The chemical problem at this site was how to cover a helical patch of leucine, valine and alanine while accommodating the acidic side chains around it, which are costly to strip of water. The target was the co-chaperone DjlA N-terminal domain-containing protein from Magnetospira sp., and the binder was a nanobody. All structures and outcomes here were computed rather than measured, and real binding may differ.

Target sequence: MFLGRLNQPQKASFLAMAQKVILADGRVEESEKQLLNRRIAEMGGDIRSPAEEVYGDSNTEIFEDRSAQIIALMELYALVYADSDGDPQELAMLGPLVRDWGIEESACREIETWAALRSDDLAVGEALLESLSQ

Starting nanobody: EVQLVESGGGLVQPGGSLRLSCAASGYTSGIVFTGWYRQAPGKGREFVAAIFSSGLPLYADSVKGRFTISRDNSKNTVYLQMNSLRAEDTAVYYCAAVVLEDRPIRYWGQGTQVTVSS

Computed backbone of the complex, before any changes:
């Protein structure tokens, strides 16, 4: 959806974040695998996540502009809600990112609301991204 | 269940103004997002404007600067003030509200016609 706007290192680190979210509850659902594969294709299909980020700390520092941070969160929340109603273990994996980027709680709830609709409402997503990136 | 009733549509000349209302009833305390979509004949439904329960308004690019969304919590009503109306604003305007509890549910109103014509 918005992942094409990330640069190549950000795409790699995003993929690591997404893999950590999928692994959070100890199960990998087929729907999550398929969604992850669509995200890889959206990013150009040739993205590899660094293993140290999948199994260690996320590389939040390379997401220096607010828009990249919001894109990452929107796409991660969309992953969480792809086949669930907000798994607490998967949501907990987003906490460090929110803290590192200083994202306000209201912004997280707005992003979560958009993601929970499982909607192709690109126009709402675009407007939300623009609003939160200011 | 949430029920939404739109009102305020009508016929107006180019450059004119209208104010749409979306009155919500039922389980309104669970609403996290209320918005307006429109559908012109032969086209798909498109986003116009919305307001989150936080108060954050969102607008489609085509209406920024001309339309203003607002909310009156005491009446459970969301308003869309439409100024500088153009022929391309002609459409049926639908109110939508989202409740986010165990599952997200979107509710739609019946729609109200807006016609911008000389």
């Amino acid at each position: 959806m918005f992942l094409g706007r990330l640069n190549q290192p950000q795409k790699a680190s995003f993929l690591a974040m997404a893999q950590k979210v999928i692994l959070a509850d100890g199960r990998v659902e087929e729907s999550e695998k398929q969604l992850l594969n669509r995200r890889i294709a959206e990013m150009g299909g040739d993205i590899r996540s660094p293993a140290e980020e999948v199994y260690g700390d996320s590389n939040t520092e390379i997401f220096e502009d607010r828009s990249a941070q919001i894109i990452a969160l929107m796409e991660l929340y969309a992953l969480v809600y792809a086949d669930s109603d907000g798994d607490p273990q998967e949501l907990a994996m987003l906490g460090p990112l929110v803290r590192d980027w200083g994202i306000e709680e209201s912004a997280c709830r707005e992003i979560e609301t958009w993601a929970a609709l499982r909607s192709d409402d690109l126009a709402v997503g675009e407007a939300l991204l623009e609003s939160l990136s200011q | 269940e949430v029920q939404l009733v739109e009102s305020g549509g009508g016929l107006v000349q180019p450059g004119g103004s209208l104010r749409l209302s979306c009155a919500a009833s039922g389980y309104t305390s669970g609403i996290v997002f209320t918005g307006w979509y429109r559908q012109a004949p032969g086209k798909g439904r498109e986003f116009v404007a919305a307001i989150f329960s936080s108060g954050l308004p969102l607008y489609a690019d085509s209406v920024k600067g001309r339309f203003t969304i607002s909310r009156d919590n005491s009446k459970n009503t969301v308003y869309l003030q439409m100024n500088s109306l153009r022929a391309e604003d002609t459409a049926v305007y639908y109110c939508a509200a989202v409740v986010l509890e165990d599952r997200p549910i979107r509710y739609w109103g019946q729609g109200t016609q807006v016609t911008v014509s000389s």

Numbering runs sequentially along each chain, without an antibody scheme. Each mutant was made from the working design, meaning the best so far, and compared with it.

Predicted affinity following F52I turned out far lower. In CDR2, the binder's F52 had rested against target E110, T113 and L128, and the mutant could not be placed reliably. Isoleucine kept the hydrophobic character, so the ring's shape and reach probably mattered.

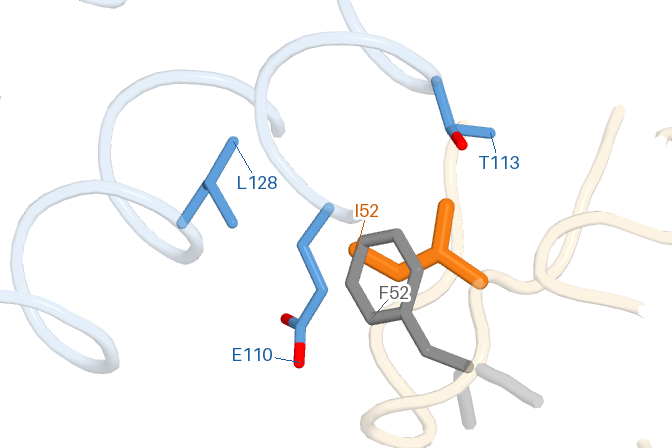
F52I beside target E110, T113 and L128, with the old side chain gray, the new one orange and target residues blue. Only one of the repeated predictions is pictured each time, with dashes for its possible hydrogen bonds; only those that persist from model to model count as bonds in the text.

Modelled binding with F52R worsened sharply, and no dependable complex emerged. Arginine might have paired with target E110, but a flexible, charged chain was apparently a poor substitute for a ring against T113 and L128.

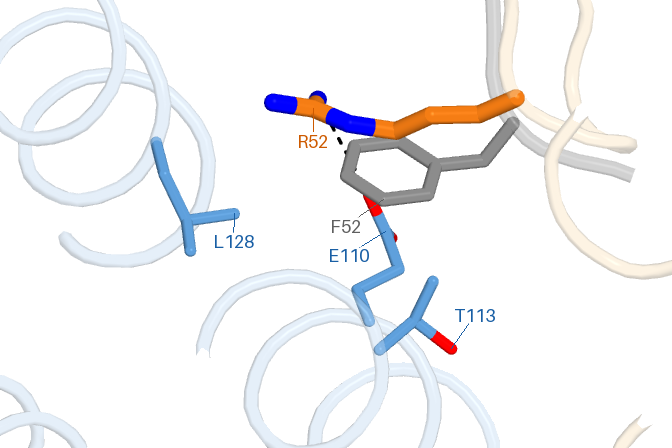
F52R with target E110, T113 and L128.

F52H plus R103Y greatly weakened predicted binding. Histidine offered a smaller, more polar ring, while tyrosine replaced a CDR3 arginine that had only grazed target D85. With two mutations and no trustworthy pose, the blame could not be divided.

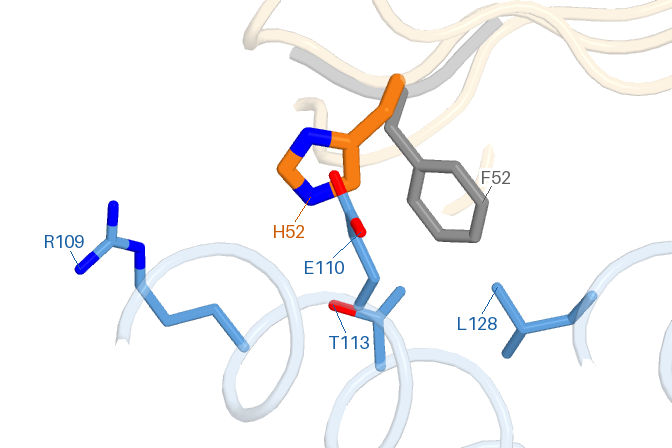
F52H overlaid on the earlier pose, near target R109, E110, T113 and L128.

The L58Y mutant was predicted to associate far less readily than the working design. The CDR2 leucine had lain against target A127 and L128, whereas the mutant's placement was uncertain. A bulkier ring with a hydroxyl may not have fitted that nonpolar spot.

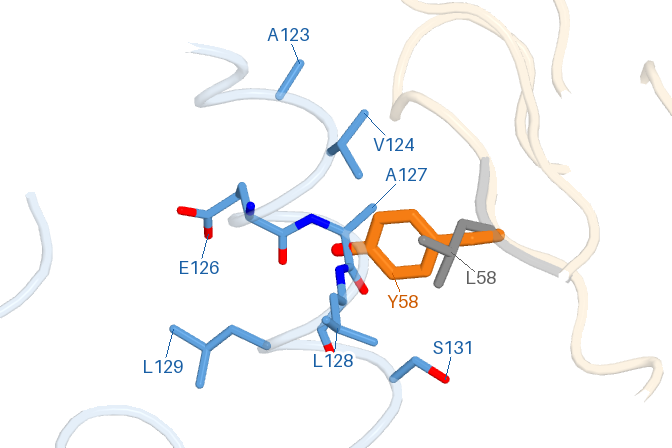
L58Y overlaid on the earlier pose, with target V124, A127, L128 and their neighbors.

Relative to the working design, P104M left the predicted association about the same and was not kept. The CDR3 proline had touched target A116 and L117, while methionine touched T113 and A116, which looked like an even trade.

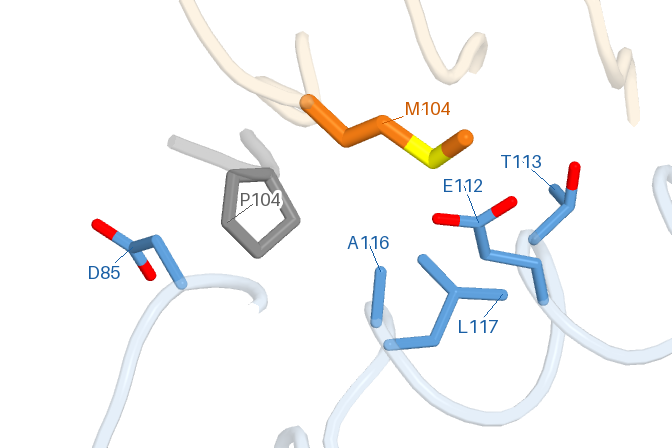
P104M among target D85, E112, T113, A116 and L117.

Computed affinity following L58Y with L100H came out far lower. The binder's L58 had covered target A127 and L128, and its CDR3 residue L100 had met A116. No reliable pose remained, but L58Y alone had done the same, so the histidine's effect was unknown.

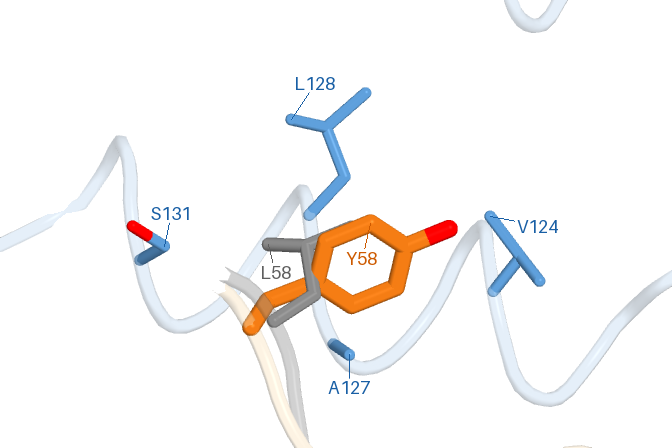
L58Y from the double mutant, overlaid on the earlier pose near target V124, A127, L128 and S131.

Predicted binding with R106Q improved, and this became the working design. The CDR3 arginine had only brushed target L117, and glutamine made no lasting contact. Meanwhile, binder F33 settled against L117 as P104 left it. The benefit may have been indirect, through a small loop adjustment or the removal of a charge beside a hydrophobic residue.

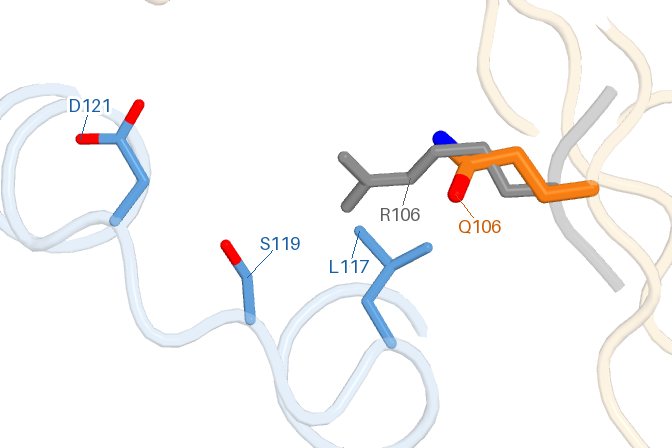
R106Q near target L117, S119 and D121.

P104Y improved modelled binding and was carried forward. Proline by then reached only target A116, whereas tyrosine spread across Y81, E112, T113, A116 and L117. The broad ring plausibly covered enough surface to outweigh the accompanying loss of binder F33's contact with L117.

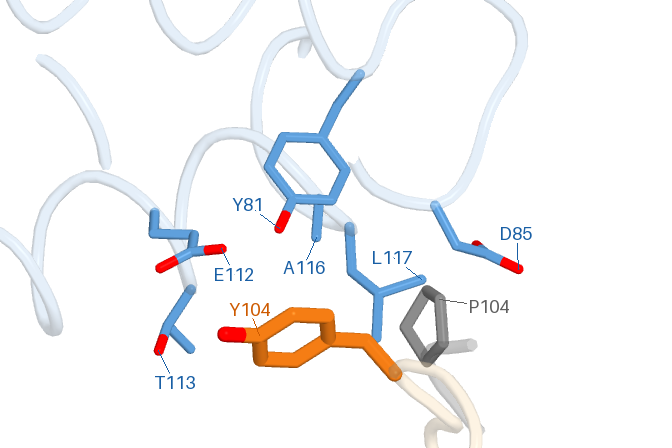
P104Y among target Y81, D85, E112, T113, A116 and L117.

The mutant combining F33M and L100K was predicted to associate more readily, and both mutations were kept. In CDR1, F33 had leaned on target T113, while methionine only skimmed T113 and L117. Neither residue at binder position 100 held a steady contact at this stage. Elsewhere, binder R103 gained a salt bridge to target D85, and Q106 came against target L117. A shift in CDR3 may explain the gain, but neither mutation could be credited alone.

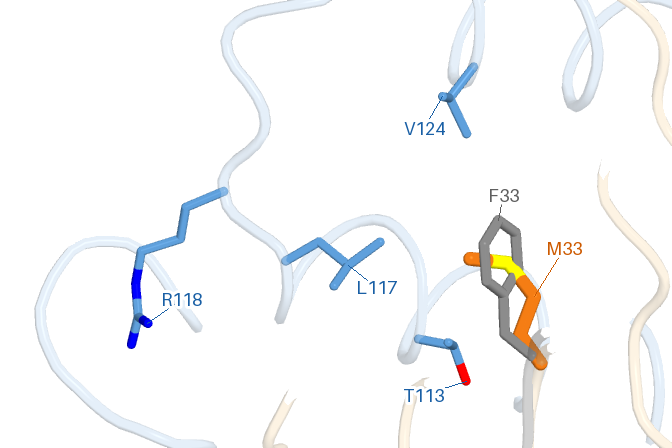
F33M near target T113, L117, R118 and V124.

Relative to the working design, L58D greatly weakened the predicted association and left no convincing pose. Aspartate put a charge where leucine had covered target A127 and L128, which offered nothing obvious to repay the cost of dehydrating it.

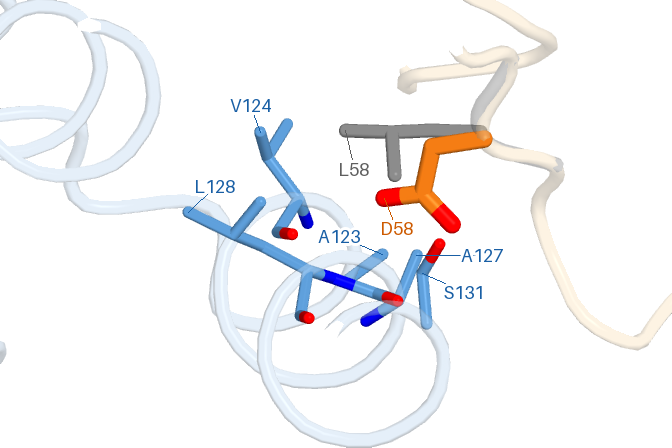
L58D overlaid on the earlier pose, with target A123, V124, A127, L128 and S131.

Expected affinity following V32D and L56V turned out far lower, with no dependable placement. In CDR1, V32 had touched target T113, while L56 in CDR2 lay against E110 and S131. Adding an acid near an acidic surface, shortening the leucine, or both could have been responsible.

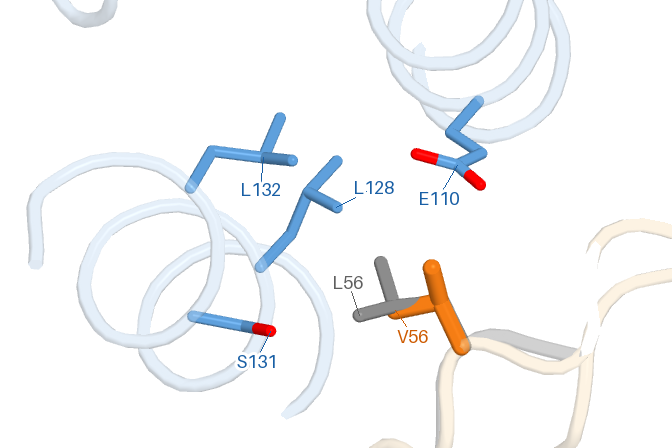
L56V overlaid on the earlier pose, near target E110, L128, S131 and L132.

Computed binding with L56I worsened. Leucine's packing against target E110 and S131 dwindled to a glancing touch. Since the two side chains are isomers, the loss pointed to shape, with isoleucine branching closer to the backbone.

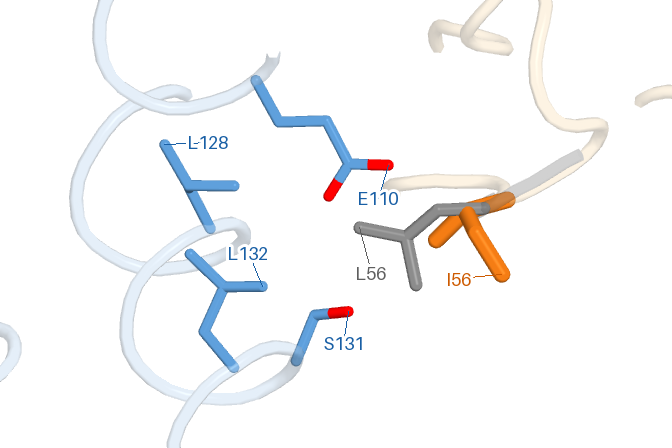
L56I beside target E110, L128, S131 and L132.

F52S together with S54A severely weakened predicted binding, and the complex became uncertain. The pair removed both the ring against target E110, T113 and L128 and the CDR2 hydroxyl that hydrogen-bonded to E110. Earlier mutants suggested that losing the ring could suffice, but S54A was not tested alone.

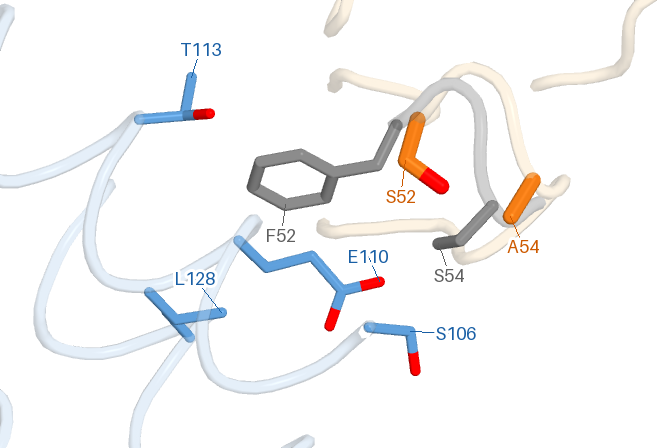
F52S and S54A overlaid on the earlier pose, with target S106, E110, T113 and L128.

The R103H mutant was predicted to associate about as readily as the working design, so arginine stayed. Histidine remained against target D85 and exchanged the salt bridge for a hydrogen bond, suggesting that either kind of polar partner could serve.

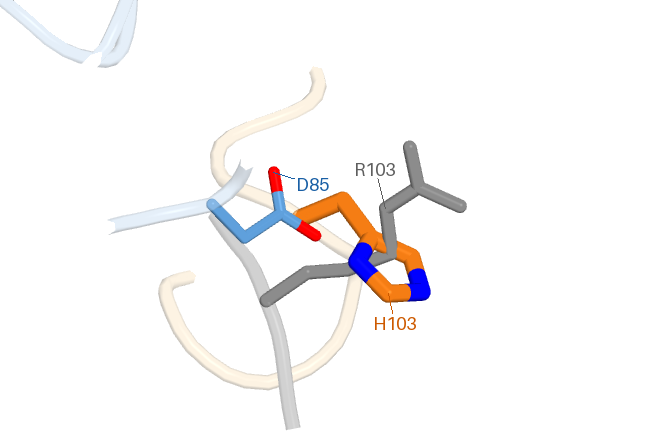
R103H beside target D85.

Relative to the working design, S54E weakened the modelled association. Serine's hydrogen bond to target E110 gave way to two negative charges close together, and binder R103 lost its packing against target D85. A new salt bridge from E54 to target R109 apparently did not compensate.

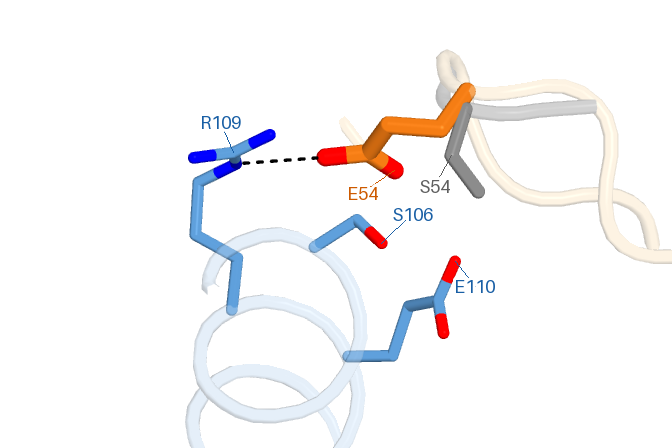
S54E with target S106, R109 and E110.

Predicted affinity following L56F came out lower. Phenylalanine kept the contacts with target E110 and S131 and added L132, but binder Y104 lost touch with target Y81. The larger ring may have nudged the nanobody enough to cost packing elsewhere.

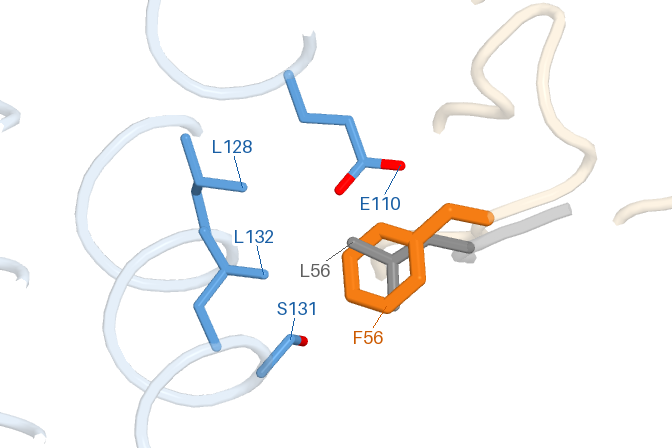
L56F among target E110, L128, S131 and L132.

Modelled binding with L56W worsened greatly. Leucine had fitted against target E110 and S131, but tryptophan gave no credible pose, perhaps because it was too bulky for that space.

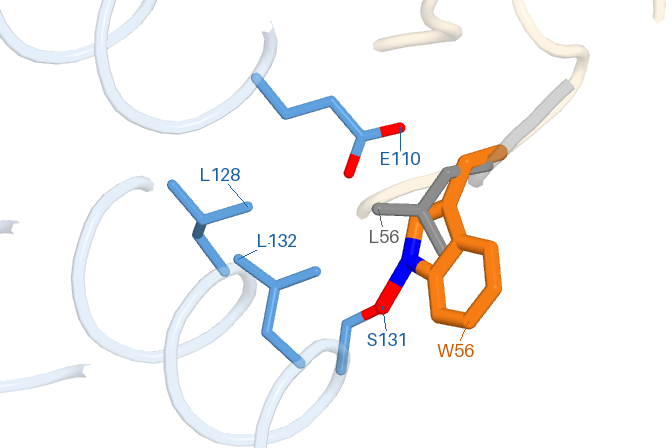
L56W near target E110, L128, S131 and L132.

The best design overall carried F33M, L100K, P104Y and R106Q. It was predicted to bind far better than the starting nanobody, with a confidently modelled interface.

Final nanobody: EVQLVESGGGLVQPGGSLRLSCAASGYTSGIVMTGWYRQAPGKGREFVAAIFSSGLPLYADSVKGRFTISRDNSKNTVYLQMNSLRAEDTAVYYCAAVVKEDRYIQYWGQGTQVTVSS

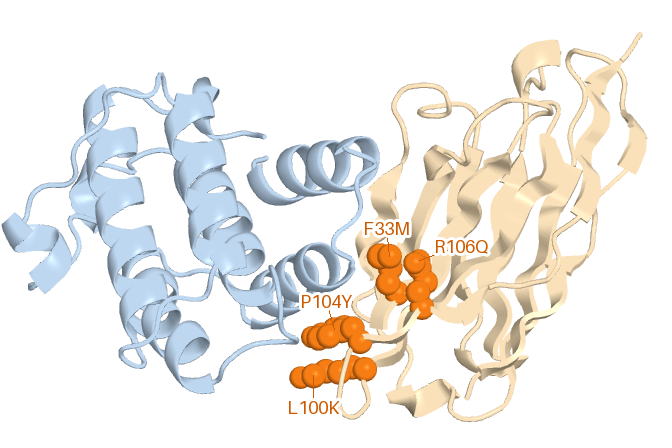
The final complex, with the target pale blue, the binder pale orange and the side chains that differ from the start as orange spheres.

For this target, the predictions favored a closely fitted CDR2. That meant phenylalanine at 52 against target E110, T113 and L128, leucine at 58 over A127 and L128, leucine at 56 beside E110 and S131, and a small hydrogen-bond donor at 54 facing E110. In CDR3, they favored tyrosine at 104 across target Y81, E112, T113 and A116, glutamine over arginine at 106, and either arginine or histidine at 103 facing D85. Binder M33 and K100 were supported only as a pair.

Binder V32 on target T113, V98 on L117, F47 on A123 and V124, and the salt bridge from K64 to E130 also featured in the modelled interface, though none was tested individually. The predictions argued against replacing the phenyl ring at 52, putting an acid at 54 or 58, adding bulk at 56 or 58, and moving the branch point at 56.